Mutating a minibinder against a tyrosine--tRNA ligase domain

The target is the S4 RNA-binding domain of tyrosine--tRNA ligase from Flavobacterium johnsoniae.

Target sequence: LDIVTVLNEKTGFFKSNGEARRALTANSISVNREKIKEDFVLTANDLINNQFVLLQSGKKNYFVIRVV

Starting binder sequence: SLNLEPYMGQVKVKSNEELLEFYIKTADLFAEGYKDDPEIMRMKNEIKRDASKVIKKIRNGEGTEEEIEALADKVDAKQKALVKALTIIQKANQ

The predicted pose of the binder on its target:
Amino acid sequence: LDIVTVLNEKTGFFKSNGEARRALTANSISVNREKIKEDFVLTANDLINNQFVLLQSGKKNYFVIRVV
Amino acid sequence: SLNLEPYMGQVKVKSNEELLEFYIKTADLFAEGYKDDPEIMRMKNEIKRDASKVIKKIRNGEGTEEEIEALADKVDAKQKALVKALTIIQKANQ
């Protein structure tokens, strides 16, 4: 599952794919407190407590997602 | 393949109090099920204790904005450490 799809289509963290890509290019997006790039692919190895992912944009914008 | 849904939604933090509450909630959420891991439990309890103390200072009008920000930054670092520890465990169990 690519990160741009997660950031826009799956969560609405950004309102467009373009905004998500610009944030990734600016090196402002973290997954589980690690900065990531547009080529990041989310897998089961990236889960917290086998169930959660922590997204972050900058220092004050967080989003917790859950694997169903 | 992963099937995802929002859990807590987007948290656009407008204040240090909201941020500290987020750290408390996520400490519990992320450490759920690790009751037999004393290091994970220590990290969780420290985050919750430290964040709760700072929230109390904010609500009582104690400390300068700069002091509150510095205290919140310390809790942020502990949250980062908890998350990184948990992701290491997740990868090791694969």

Every structure and binding outcome described here is predicted by computation, not measured.

1. K80W and V83Q alter the binder's third helix, where K80 lies against target R33 and V83 against target N32, R33 and I48. The pair underperforms the starting sequence in silico and is dropped. W80 touches target R33 and E34, and Q83 hydrogen-bonds to R33, but binder F30 loses target L54 and V64. That lost hydrophobic packing may be the cost, though neither mutation can be singled out.

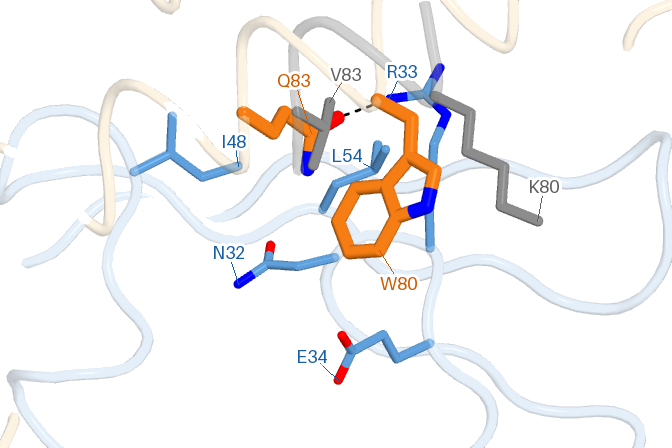
K80W and V83Q near target N32, R33, E34 and I48, with old side chains gray, new ones orange and target residues blue. Each close-up shows one of several predicted models, with close polar atoms joined by dashes; the text follows the consensus of the predictions, so the two can differ.

2. Y23I replaces a first-helix tyrosine that only grazes target Y62. The mutation is expected to make little difference, and the parent sequence stays. I23 has no lasting contact with the target, which suggests that the ring contributes little to the interface.

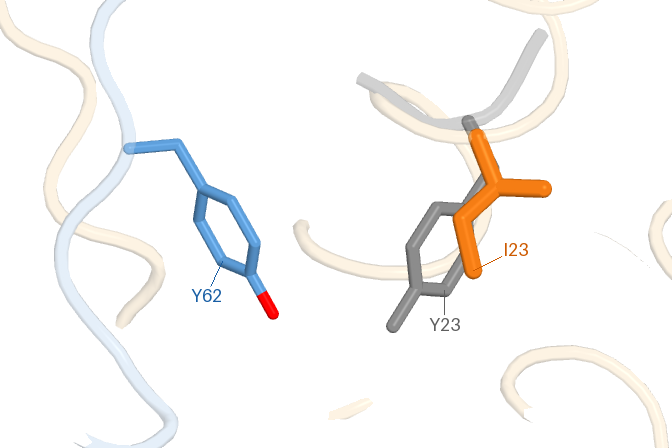
Y23I beside target Y62.

3. V13D changes a loop valine that rests on target K60 and shares a backbone hydrogen bond with it, while V83Q again replaces the valine beside target N32, R33 and I48. The pair roughly matches the parent sequence in silico and is not kept. D13 touches K60 without the backbone bond, and Q83 hydrogen-bonds to target N32 and reaches L54. Glutamine thus seems tolerable at 83, casting some suspicion on K80W in trial 1.

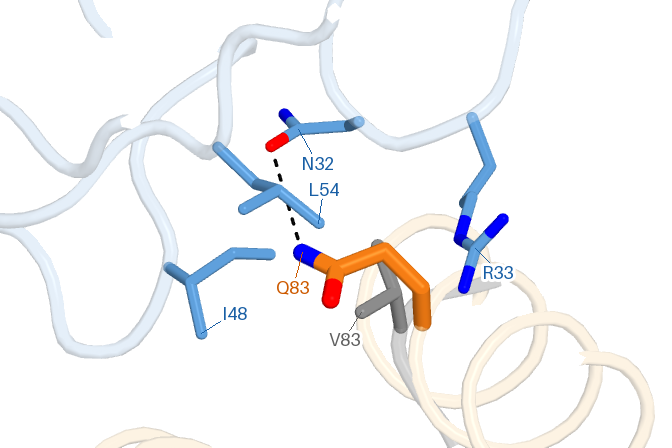
V83Q among target N32, R33, I48 and L54.

4. L4W enlarges a residue of the binder's strand that nestles among target L1, V6, L42 and V67. No real change is predicted, so leucine stays. W4 gives up V6 and adds target L47, V53 and I65, while binder L2 loses target L42 and T43. The larger ring appears to redistribute packing without improving it.

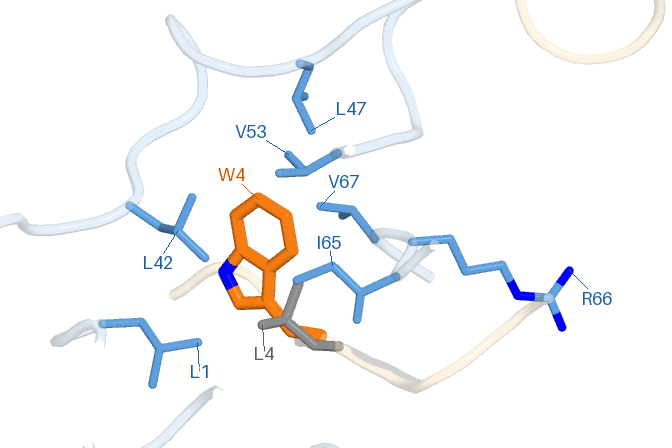
L4W among target L1, L42, L47, V53, I65 and V67.

5. V11T adds a hydroxyl to a loop residue whose backbone hydrogen-bonds to that of target Y62. In silico it performs about like the parent sequence, which is retained. T11 has no persistent target contact, but binder K12 meets target N61 and binder L19 meets target K60, perhaps compensating.

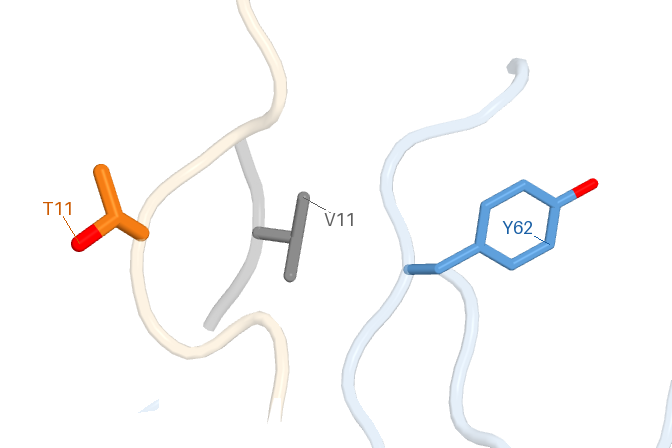
V11T next to target Y62.

6. F22M and L29F change the first helix, where F22 contacts target L54, Y62 and V64, and L29 touches target F52 and bonds through its backbone to N49. Together they are expected neither to help nor to hurt, and are set aside. M22 keeps only Y62, whereas F29 adds V64, so a loss and a gain in packing may cancel.

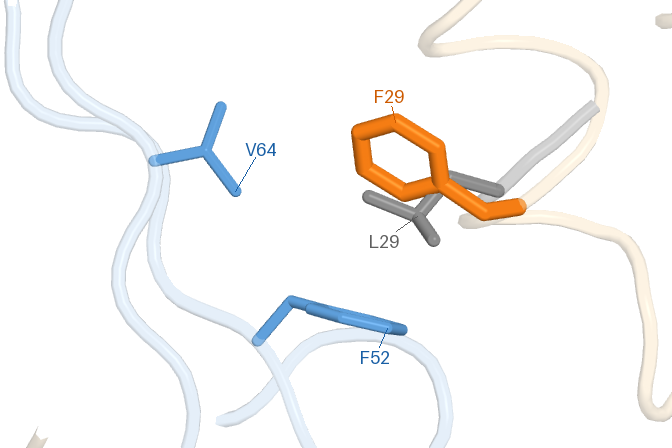
L29F beside target F52 and V64.

7. Y7Q replaces a strand tyrosine that lies across target F52, V64, I65 and R66 and pairs with the V64 backbone. The mutant outperforms the parent sequence in silico and takes its place. Q7 loses I65 but preserves the other contacts and adds a hydrogen bond to R66. An amide oxygen is a good acceptor for arginine, which plausibly explains the gain.

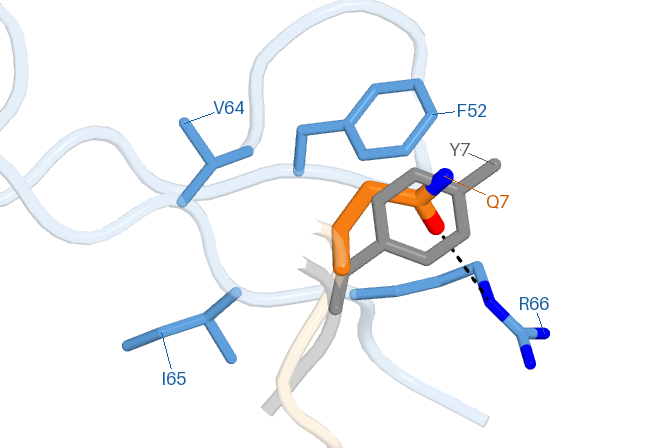
Y7Q against target F52, V64, I65 and R66.

8. M8Y alters a strand residue that touches target V64 and bonds to its backbone, and V83S shrinks the valine beside target N32, R33 and I48. The computed result is essentially level with the parent sequence, so neither is adopted. Y8 touches V64 without the backbone bond, and S83 retains only R33. New backbone bonds from binder L29 and G33 to target N49 may offset these losses.

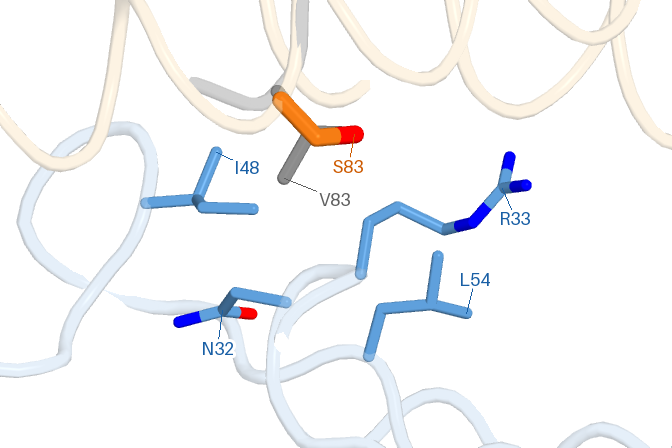
V83S near target N32, R33, I48 and L54.

9. Q7Y removes the glutamine bonded to target R66, and V13F enlarges a valine that now touches target K60 and Y62. This combination is expected to hurt and is discarded. Y7 regains target I65 but lacks the R66 hydrogen bond, while binder F13 keeps Y62 and its backbone bond to K60 but no longer packs against that lysine. Undoing trial 7 could be enough to explain the decline, leaving the effect of V13F unclear.

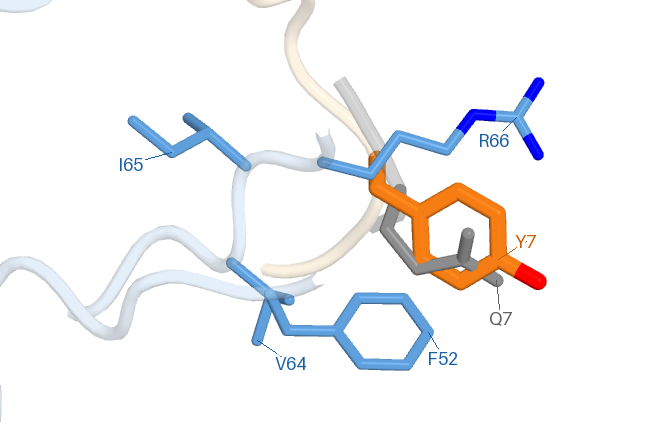
Q7Y against target F52, V64, I65 and R66.

10. L29A trims a leucine resting on target F52. Alongside it, Q90N shortens a third-helix glutamine that hydrogen-bonds to target A44 and N50 and touches N45 and L47. The pair probably underperforms in silico, and the parent sequence stands. A29 still reaches F52, and N90 bonds to the backbone of target A44, N45, L47 and N50. Alanine's smaller surface, or binder L4 losing target V6 and K10, might outweigh those bonds.

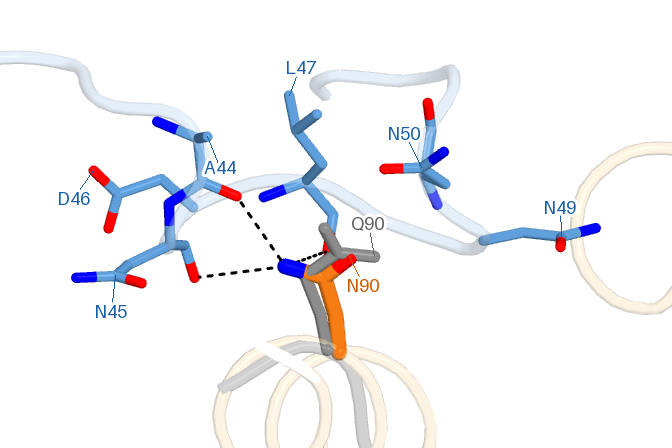
Q90N at the target loop containing A44, N45, L47 and N50.

11. V11Q, at the residue paired with the backbone of target Y62, is combined with Q90N, at the glutamine facing target A44, N45, L47 and N50. These mutations are expected to help, and both join Y7Q in the parent sequence. Q11 keeps its backbone bond and now also packs against Y62, while N90 bonds to the backbone of A44, L47 and N50. The added Y62 contact is a plausible contributor, but neither mutation is tested alone.

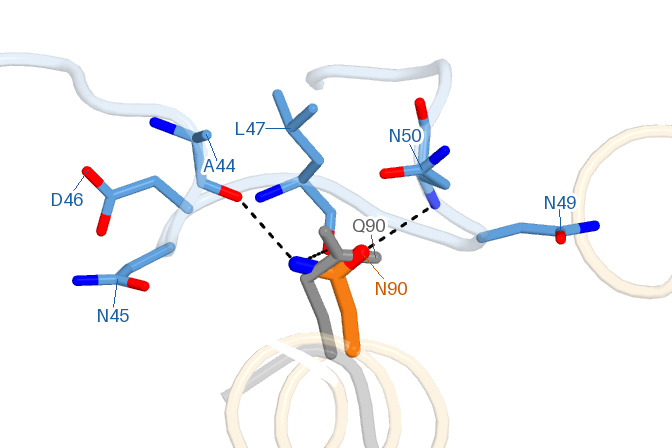
Q90N facing target A44, N45, L47 and N50.

12. D76Y replaces a third-helix aspartate that forms a salt bridge with target R33. It underperforms in silico, so D76 stays. Y76 still lies against R33, but a neutral ring apparently cannot make up for the lost pairing of opposite charges.

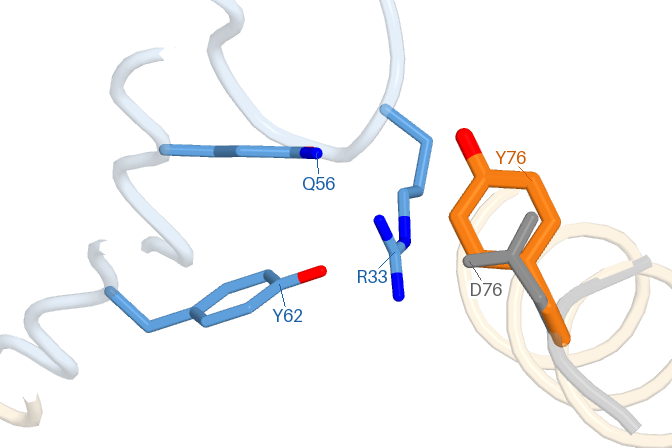
D76Y near target R33, Q56 and Y62.

13. Q11V and V13F change loop residues that touch, and share backbone bonds with, target Y62 and K60 respectively. The pair is expected to hurt severely and is rejected. Binder V11 leaves Y62 for target F13, while binder F13 keeps its K60 backbone bond but packs against Y62. As in trial 9, phenylalanine at 13 accompanies a decline and may displace the loop, although both trials also reverse an adopted mutation.

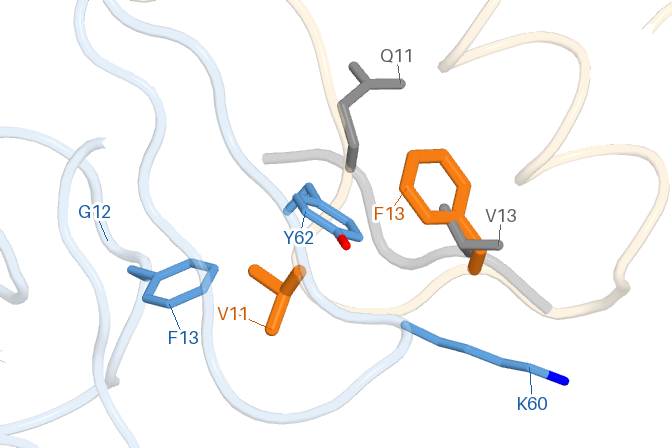
Q11V and V13F near target F13, K60 and Y62, with the old binder overlaid on the new pose.

14. Q79Y and N90W put aromatics in the third helix, where Q79 hydrogen-bonds to target R33 and N90 to the backbone of target A44, L47 and N50. The double mutant slightly outperforms the parent sequence in silico and succeeds it. Y79 packs against target L54, and W90 keeps the A44 bond while covering N45, L47 and N50. Added buried surface may narrowly repay the lost hydrogen bonds, with each mutation's share unresolved.

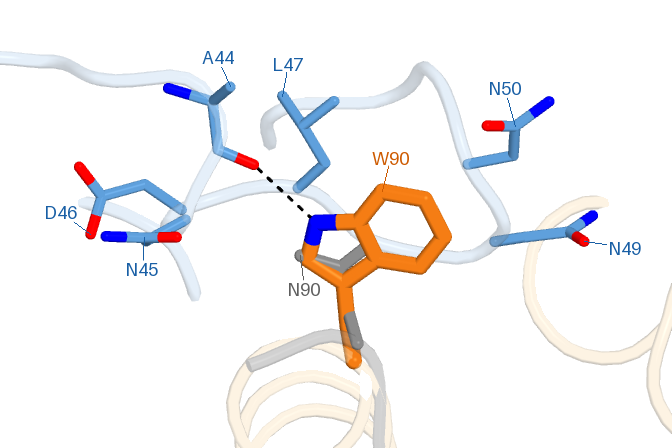
N90W against target A44, N45, L47 and N50.

15. Q10N shortens a loop glutamine that leans on target F13. The mutation is expected to hurt and is not carried forward. N10 touches both F13 and F63 of the target, so its own contacts do not explain the result. Binder Q7 no longer packs against target R66, which might matter.

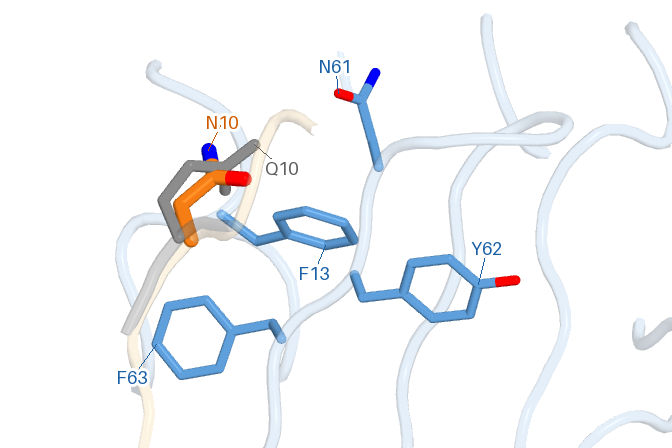
Q10N beside target F13, N61, Y62 and F63.

16. P6G removes a strand proline that sits on target F63. In silico the mutant underperforms, and proline is retained. G6 makes a backbone bond to target R66 but loses F63, while binder L2 and N3 let go of target V67 and V68 respectively. Proline probably supplies both packing and a rigidity that holds the binder's N-terminus in place.

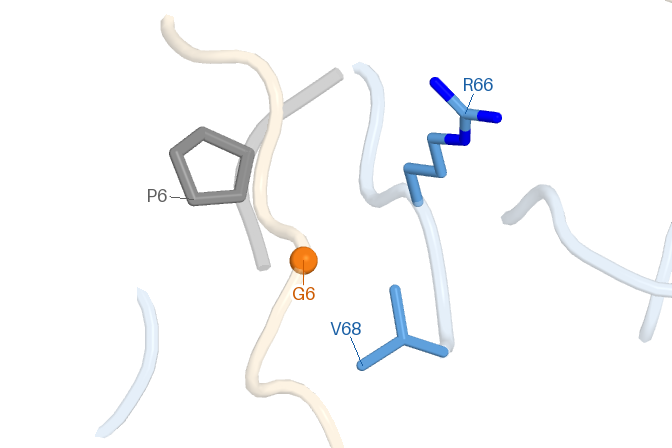
P6G near target R66 and V68, with the old binder overlaid on the new pose.

17. Q10N, at the glutamine touching target F13, is paired with W90Q, at the tryptophan that bonds to target A44 and covers N45, L47 and N50. The pair underperforms in silico by a wide margin and is dropped. N10 still touches F13, and Q90 keeps the loop contacts but bonds to N50 instead of A44. Because the decline exceeds that of Q10N alone, tryptophan seems to suit position 90 better than glutamine in this background, perhaps through its broader surface.

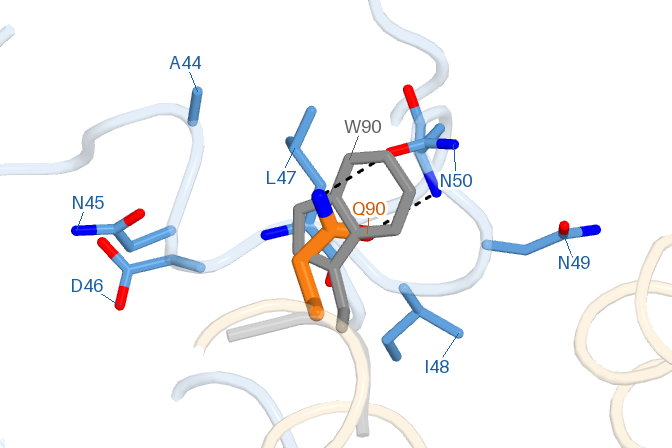
W90Q at target A44, N45, L47 and N50.

The best design is the one from trial 14, carrying Y7Q, V11Q, Q79Y and Q90W relative to the starting sequence, which it far outperforms in silico. Its interface is predicted with confidence.

Final binder sequence: SLNLEPQMGQQKVKSNEELLEFYIKTADLFAEGYKDDPEIMRMKNEIKRDASKVIKKIRNGEGTEEEIEALADKVDAKYKALVKALTIIWKANQ

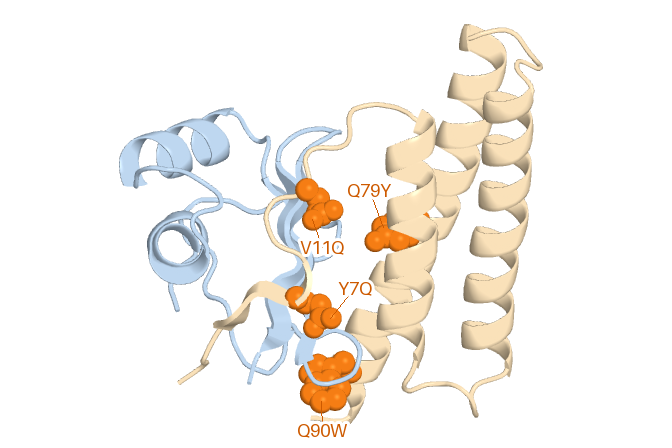
The final complex, with the target pale blue, the binder pale orange and the side chains that differ from the start as orange spheres.

The predictions favor a binder that runs along the target's K60 to V68 segment, making backbone hydrogen bonds from binder positions 3, 5, 7, 8, 11 and 13. Along this stretch they prefer a rigid proline at 6 against target F63, a glutamine at 7 to bond with target R66, and glutamine over the shorter asparagine at 10 beside target F13. Glutamine at 11, against target Y62, is favored as part of a pair. Hydrophobic binder residues L19, F22, L29 and F30 cover the target patch formed by I48, F52, L54, Y62 and V64.

On the binder's third helix, the models favor an acidic residue at 76 opposite target R33, and retain a salt bridge from binder K84 to target E34. Tyrosine at 79 against target L54 and tryptophan at 90 over the target's A44 to N50 loop bring a slight joint gain. Binder positions 4, 23 and 83 accept some substitutions without predicted benefit. The changes to avoid are glycine at 6, a return to tyrosine at 7, asparagine at 10, tyrosine at 76 and probably a return to glutamine at 90. Bulky aromatics at 13 and 80 are also suspect, though they appear only alongside other mutations.